# An antibody Fv against a Cytophagales VRR-NUC domain

The target is a VRR-NUC domain-containing protein from Cytophagales, possibly a single domain of a longer chain. Its site combines helical surface, exposed strand and connecting loops.

Target sequence: MTHTMQPTESRLQGLCFQWHWNTFPHYRGLLHRNNNTAQNAIKGALNRSMGIVKGVADLEYFFASTGHFIELKSQEGIQTCPAIGGSEEQKLFQARIEEQGGYYHIIRSYDEFKQLITAIPTGHHR

Starting Fv, heavy and light variable domains: VH: EVQLVESGGGLVQPGGSLRLSCAASGFSLKYYYMHWVRQSPGKGLEWVARIRPHNGNIRYADSVKGRFTISADTSKNTAYLQMNSLRAEDTAIYYCSRDDLSLRHFPLYWGQGTLVTVSS VL: DIQMTQSPILLSASVGDRVTITCRASQDISNRLAWYQQRTNGSPRLLIYSASNLQSGVPSRFSGSRSGTDFTLTISSLQPEDEADYYCQQLGKAPGTFGAGTKVEIK

Backbone model:
Amino acid sequence: MTHTMQPTESRLQGLCFQWHWNTFPHYRGLLHRNNNTAQNAIKGALNRSMGIVKGVADLEYFFASTGHFIELKSQEGIQTCPAIGGSEEQKLFQARIEEQGGYYHIIRSYDEFKQLITAIPTGHHR
Amino acid sequence: EVQLVESGGGLVQPGGSLRLSCAASGFSLKYYYMHWVRQSPGKGLEWVARIRPHNGNIRYADSVKGRFTISADTSKNTAYLQMNSLRAEDTAIYYCSRDDLSLRHFPLYWGQGTLVTVSS
Amino acid sequence: DIQMTQSPILLSASVGDRVTITCRASQDISNRLAWYQQRTNGSPRLLIYSASNLQSGVPSRFSGSRSGTDFTLTISSLQPEDEADYYCQQLGKAPGTFGAGTKVEIK
Repeated sequence: MTHTMQPTESRLQGLCFQWHWNTFPHYRGLLHRNNNTAQNAIKGALNRSMGIVKGVADLEYFFASTGHFIELKSQEGIQTCPAIGGSEEQKLFQARIEEQGGYYHIIRSYDEFKQLITAIPTGHHR
Repeated sequence: EVQLVESGGGLVQPGGSLRLSCAASGFSLKYYYMHWVRQSPGKGLEWVARIRPHNGNIRYADSVKGRFTISADTSKNTAYLQMNSLRAEDTAIYYCSRDDLSLRHFPLYWGQGTLVTVSS
Repeated sequence: DIQMTQSPILLSASVGDRVTITCRASQDISNRLAWYQQRTNGSPRLLIYSASNLQSGVPSRFSGSRSGTDFTLTISSLQPEDEADYYCQQLGKAPGTFGAGTKVEIK
């Protein structure tokens, strides 16, 4: 069995967020984390009553008048707390975002995140 | 330079099948919404299907659902439209097109089109 | 399906004229409407996206506007190369439907 240096989903999220923060100081705050984990059914129900949505992506990025929703997945895939909502809720969330013209991204590596963010146009000048 | 080149059109009898290809160059099609849009003299422009290979998002127009299948091969940078059970009303020029990651899926780049004629 | 009612079907105008083409959506689509130009034997070309945003490389004589479910493409001073068919497309709900088109002819 090879020991891979593949990051956990939490570590991947930290790398991606820090890269964006350091690379684009003018765009700080446009990329942010969603609180989408729950520790038990009762805490999950309270969170939903306060506006935590099932299946929401890990990161949101609003840029150039467009919403980007970023789901992070790593090869290890192990989490200490499950995400709020299962894969079916994630598919429903993806469908809702895309119906409104938003972009739903599934990111499996730090390099993929960097490629995607830099491919987003910086907007249109008059 | 972004380029899209459609191929695979031709003459086919009703009930037959054709597979259209959209070869992309100048970009990786994996991350973009790729569309098929058709144009006929009687109905003008009609959206047919879309795919985003990156996240597996696929949609079809009702008029083709169950008969047409959109797919992509990212290793060949090519999108496909498999057309089965073809009908006379499927006769059209078929365009593939690509959005831009900021245009809310609107087609930005268009190929030159490939003609499909369904006639007995 | 969302119906897109485009008018006029045919518009004949002189070089230098201001021309206006309209599309009406059968229900609210927010600003999710695009305008395309198609010259004879050409592919569609995006002019305007999100109702009013001019696509890069498109001449500034083209503009788009929205009032509720009514959308307008304006050419402020018609040029010979603007002779073409023009289409709107909504992407407020799948399927993304097109208007029937407007043929613009130069007198």

On the target, the site includes helical residues E98 to Q100 and E112 to A119, strand residues T66 and Y103 to I107, and loop residues G101, G102, I120 and P121. Numbering runs sequentially along each chain and follows no antibody scheme. The structures are predictions, and every binding outcome is inferred from them without measurement. Each mutant is made from, and compared with, the best design so far, called the reference.

## CDR-H1 and the target helices

Heavy Y33L is a far poorer predicted binder than the starting design. The tyrosine hydrogen-bonds to target E98 and rests against target Y103, whereas the mutant cannot be placed reliably on the target. Leucine lacks both the hydroxyl and the flat ring, and either loss could be responsible.

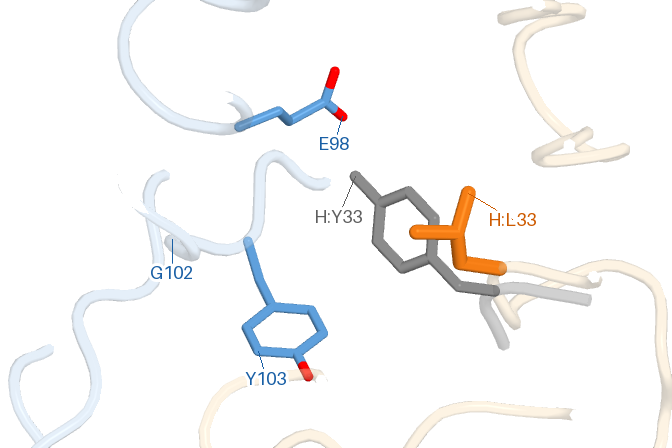
Heavy Y33L, overlaid on the reference pose near target E98, G102 and Y103, with the old side chain gray, the new one orange and target residues blue. These views use one predicted model apiece and draw its polar contacts as dashes; the text goes by what most predictions agree on, which may be fewer bonds.

Heavy Y31F leaves computed binding about the same. The tyrosine only grazes target E112, Q115 and L116, while phenylalanine settles against them. Elsewhere, the backbone of heavy R104 loses its hydrogen bond to target Y103, perhaps offsetting the closer fit. The starting design remains the reference.

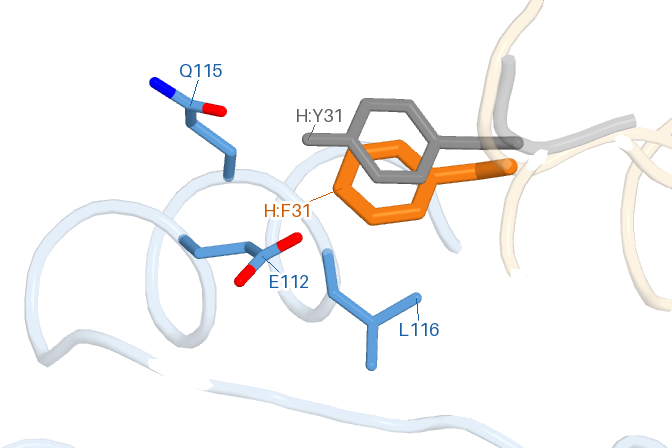
Heavy Y31F beside target E112, Q115 and L116.

## The CDR-H3 loop

With heavy L101S and light K93Y, predicted affinity is far lower, and no dependable pose emerges. Heavy L101 normally lies against target Y103, A119 and I120, a largely nonpolar patch that a small, polar serine would cover poorly. Light K93 has no consistent target contact, making the leucine the likelier cause, although the pair does not separate them.

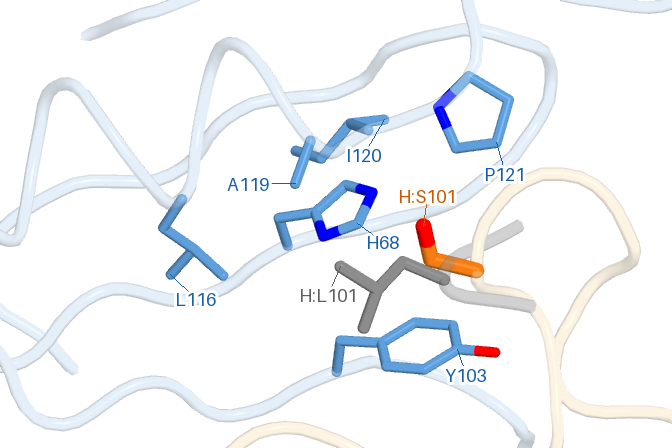
Heavy L101S, overlaid on the reference pose among target Y103, A119, I120 and P121.

Heavy L101D/L103F is also much less likely to bind, by the model, which finds no convincing arrangement for the complex. Aspartate would bring a charge to the same nonpolar patch, where shedding its water is costly. Heavy L103 only brushes target Y103, but a bulkier ring there may add to the damage.

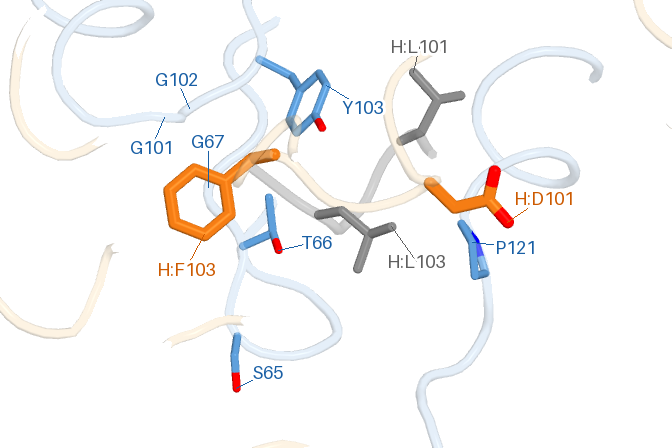
Heavy L101D/L103F, overlaid on the reference pose near target T66, G101, Y103 and P121.

Heavy R104G raises computed binding. The arginine leans on target G101 and hydrogen-bonds through its backbone to target Y103; glycine instead forms a backbone-to-backbone hydrogen bond with target G101. Removing the long side chain plausibly lets the two loops meet more comfortably. This mutant becomes the reference.

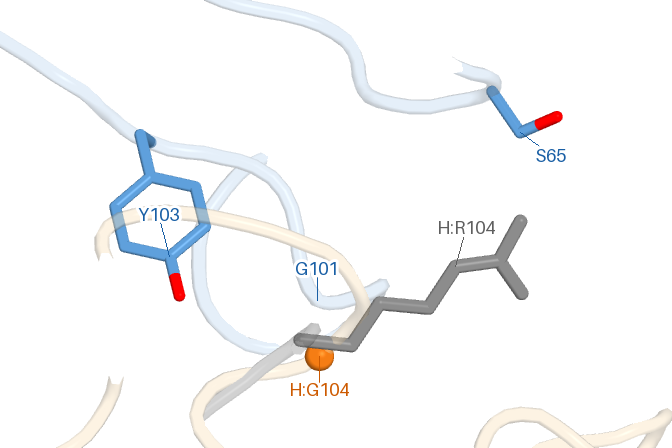
Heavy R104G beside target S65, G101 and Y103.

## Contacts along the target's helices and loops

The modelled interface deteriorates sharply with heavy Y31R. In the new reference, the tyrosine sits against target E112 and L116 and hydrogen-bonds to Q115. Arginine might seem a natural partner for the glutamate, yet the mutant has no reliable pose. This helical surface appears to suit a ring better than a flexible, charged chain.

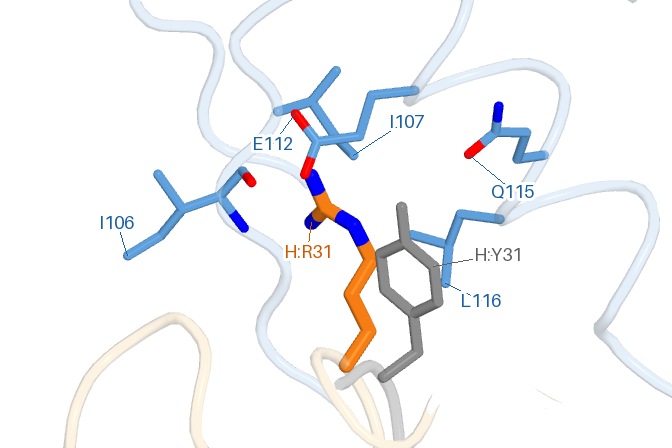
Heavy Y31R, overlaid on the reference pose near target E112, Q115 and L116.

Heavy G104E gives a much poorer predicted binder, again without a trustworthy pose. The glycine it replaces lies close to the backbone of target G101. Since the larger arginine is accommodated in the starting design, size alone is an unlikely explanation, and the negative charge may be unwelcome beside the target's backbone carbonyls.

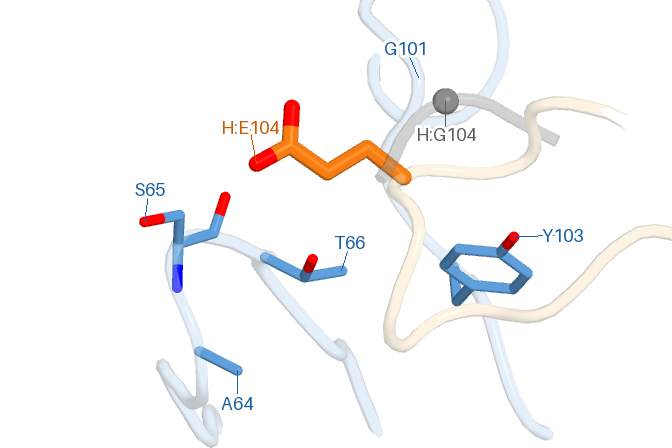
Heavy G104E, overlaid on the reference pose near target S65, T66, G101 and Y103.

Heavy Y31F, now on the R104G background, makes no appreciable difference to predicted affinity. Phenylalanine gives up the hydrogen bond to target Q115 but lies against E112, Q115 and L116. The hydroxyl therefore seems dispensable, and the reference is unchanged.

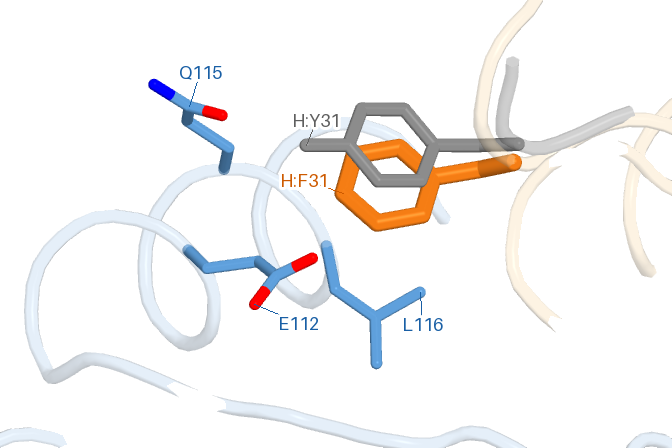
Heavy Y31F with target E112, Q115 and L116.

Computed binding goes down with heavy D100T and light Y49R. Heavy D100 rests on target P121, whereas threonine makes only glancing contact with P121 and Y103. At light framework position 49, a faint contact with target H124 disappears, and heavy Y31 also loses touch with target L116. The interface seems to loosen, but neither mutation can be singled out.

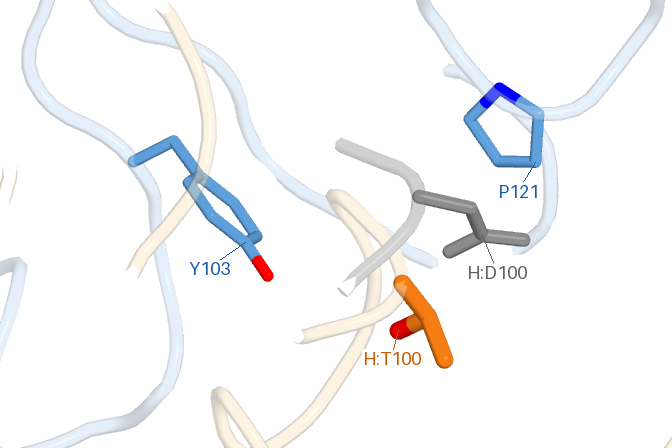
Heavy D100T beside target Y103 and P121.

## CDR-H2 and the exposed strand

Heavy Y31F/N57S is a better predicted binder and becomes the reference. Phenylalanine again covers target E112, Q115 and L116, and serine keeps the hydrogen bond that asparagine makes to target E98. Because Y31F alone is neutral on this background, the gain probably comes from N57S or from the combination. The shorter side chain may meet E98 with less strain, though the contacts do not show why it helps.

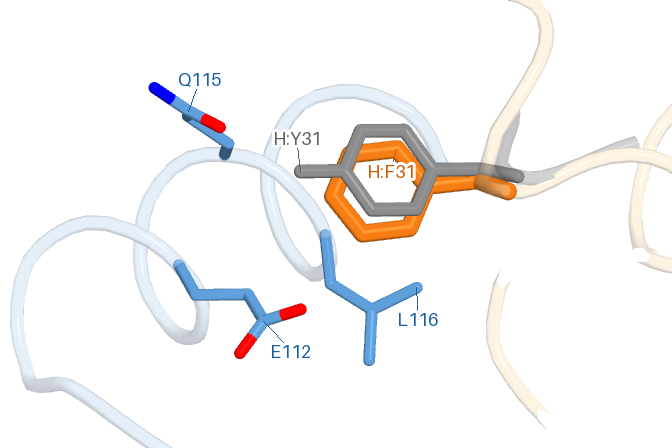
Heavy Y31F, from the Y31F/N57S mutant, against target E112, Q115 and L116.

For heavy R52Q/G104P, predicted affinity holds roughly steady. Heavy R52 hydrogen-bonds to the backbone of target Y104 and to target H105, which the shorter glutamine scarcely reaches. Proline fits against target G101 and Y103, which glycine only skims in this reference.

Neighbouring contacts also shift: heavy R50 gains a salt bridge to target E98 as heavy N55 loses its hydrogen bond there, and heavy H54 exchanges target I106 for a hydrogen bond to target H105. Gains and losses may cancel, and neither mutation is kept.

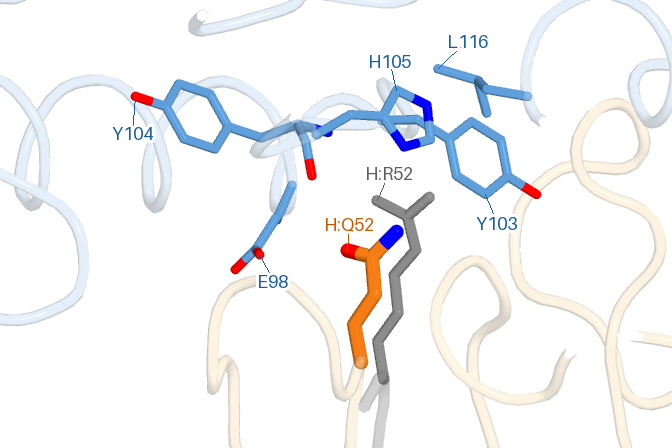
Heavy R52Q near target E98, Y103, Y104 and H105.

The modelled interface improves with heavy Y33F/H54N, and both mutations are carried forward. Phenylalanine loses the hydrogen bond to target E98 but lies against E98 and Y103. Set beside Y33L, this suggests that the ring matters more than the hydroxyl.

Asparagine retains the histidine's contact with target I106, including the hydrogen bond to its backbone, while giving up target H105 and E112. Heavy L103 gains contact with target G101 and light R32 a hydrogen bond to the target Q100 backbone, although heavy H105 loses a backbone hydrogen bond to target Y103. The benefit cannot be assigned to either mutation alone.

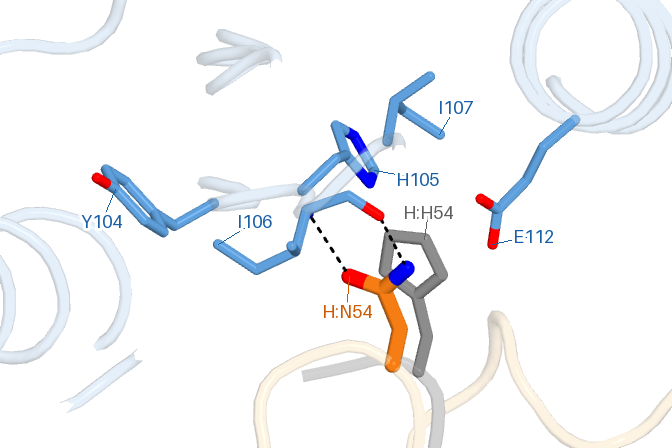
Heavy H54N beside target H105, I106 and E112.

## The surface around target Y103

Heavy S57R/L101A is far less likely to bind, by the model. Arginine replaces the serine's hydrogen bond to target E98 with a salt bridge and reaches target A95. Alanine stays against target Y103 and hydrogen-bonds through its backbone to T66 and Y103, but no longer covers A119 or I120. Other CDR-H3 hydrogen bonds rearrange, and heavy N55 leaves target Q94. The new polar contacts apparently cannot repay the lost nonpolar cover, although the arginine may itself contribute to the decline.

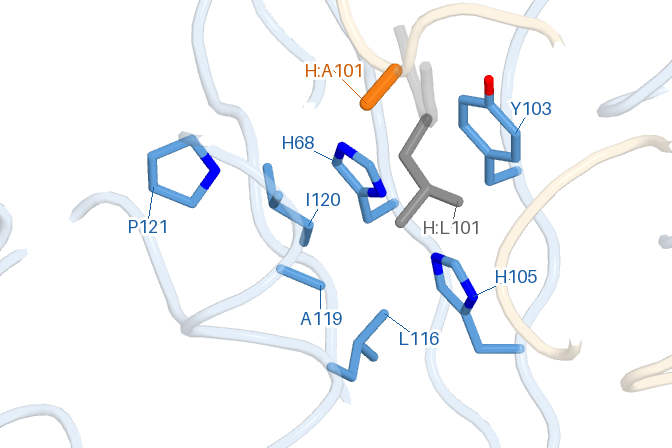
Heavy L101A among target Y103, A119, I120 and P121.

Heavy L101V on its own lowers predicted affinity. Valine retains target Y103 and I120 but falls short of A119. The loop adjusts, with heavy S102 taking over the backbone hydrogen bond to target T66 from heavy L103, and heavy D99 no longer resting on target Y103. Nonpolar character alone thus seems insufficient; leucine's reach and shape also count.

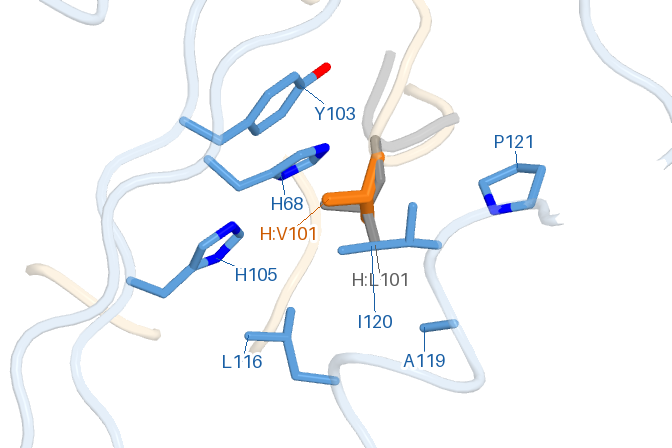
Heavy L101V with target Y103, A119 and I120.

Heavy Y32F/F33H is a poorer predicted binder. Position 32 makes only marginal contact with target A119 with either ring. Histidine at position 33 keeps target Y103 but loses E98, and CDR-H3 shifts much as it does with L101V. The smaller, more polar ring is the likelier cause, though it is not tested alone.

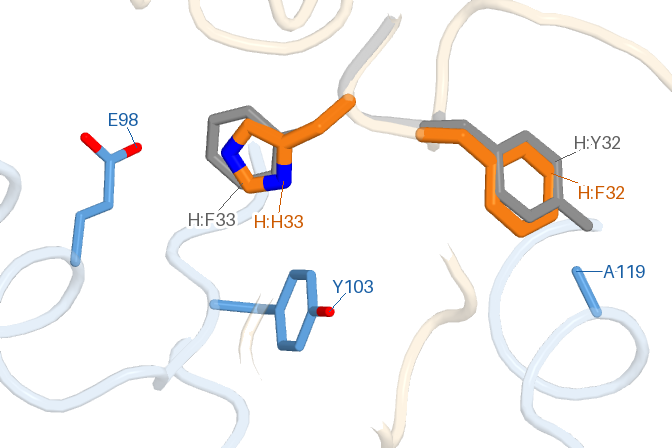
Heavy Y32F/F33H near target E98, Y103 and A119.

Computed binding is essentially unchanged by heavy L103I with light R32Y. Isoleucine preserves the backbone hydrogen bond to target T66 and the contact with G101, and also leans on T66. Tyrosine retains the arginine's contact and hydrogen bond with target Q100 but not its bond to the E99 backbone. Heavy G104 and H105 adjust their contacts around target E98, G101 and G102. The pair appears tolerated but is not kept.

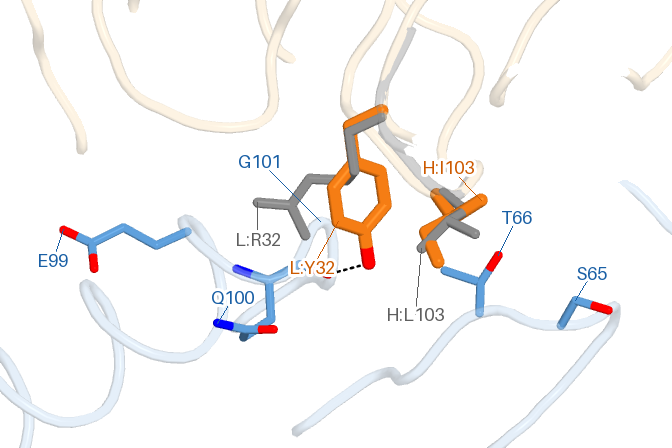
Heavy L103I and light R32Y beside target T66, E99, Q100 and G101.

With heavy L101F/L103A, the modelled interface deteriorates. Phenylalanine keeps the leucine's partners and extends to target H68 and H105, but alanine loses both the hydrogen bond to T66 and the contact with G101. Heavy S102 and light R32 also lose hydrogen bonds, while heavy D100 and H105 gain others. The larger ring may displace the loop, or the alanine may leave it unsupported; the pair cannot distinguish these explanations.

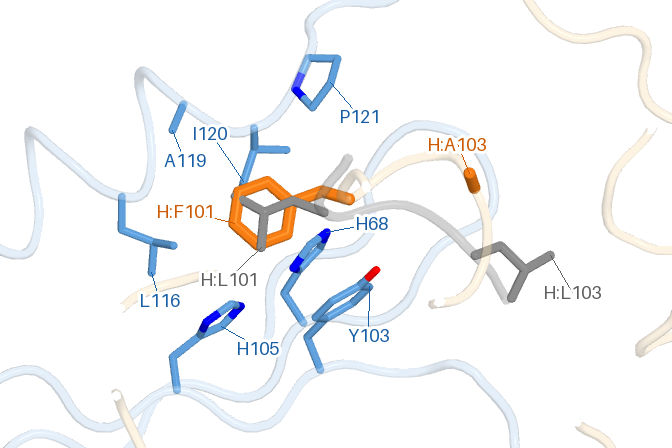
Heavy L101F/L103A near target H68, Y103, H105, A119 and I120.

## The assembled interface

The best design carries heavy Y31F/Y33F/H54N/N57S/R104G with the original light chain. It is a far better predicted binder than the starting Fv, and its interface is modelled with confidence.

Final sequence: VH: EVQLVESGGGLVQPGGSLRLSCAASGFSLKFYFMHWVRQSPGKGLEWVARIRPNNGSIRYADSVKGRFTISADTSKNTAYLQMNSLRAEDTAIYYCSRDDLSLGHFPLYWGQGTLVTVSS VL: DIQMTQSPILLSASVGDRVTITCRASQDISNRLAWYQQRTNGSPRLLIYSASNLQSGVPSRFSGSRSGTDFTLTISSLQPEDEADYYCQQLGKAPGTFGAGTKVEIK

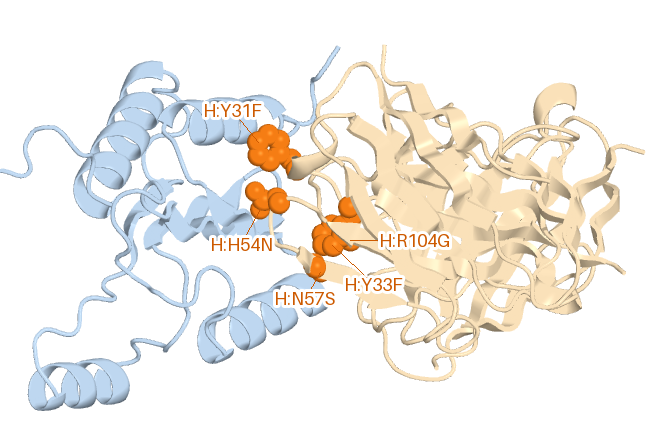
The whole final complex, with the target pale blue, the binder pale orange and side chains that differ from the start shown as orange spheres.

The predictions favor an interface centred on target Y103. It calls for leucine at heavy 101, spanning target Y103, A119 and I120, and a six-membered aromatic ring at heavy 33. Heavy 31 suits phenylalanine or tyrosine against the target's E112 to L116 helix, while heavy K30 supplies a salt bridge to E112.

Polar contacts surround this core. In the favored design, heavy R52, N54 and N55 hydrogen-bond to the target's strand backbone, and heavy N55 and S57 engage target E98. Heavy D99 and S102 hydrogen-bond to target Y103, while heavy H105 and light R32 bond to the target backbone from E99 to G102. Leucine, or apparently isoleucine, serves at heavy 103, and glycine is preferred at heavy 104, with proline possibly tolerated.

The predictions argue against shortened or polar side chains at heavy 101, leucine or probably histidine at heavy 33, arginine at heavy 31 and glutamate at heavy 104. They favor a close fit around target Y103 over simply adding charges or contacts.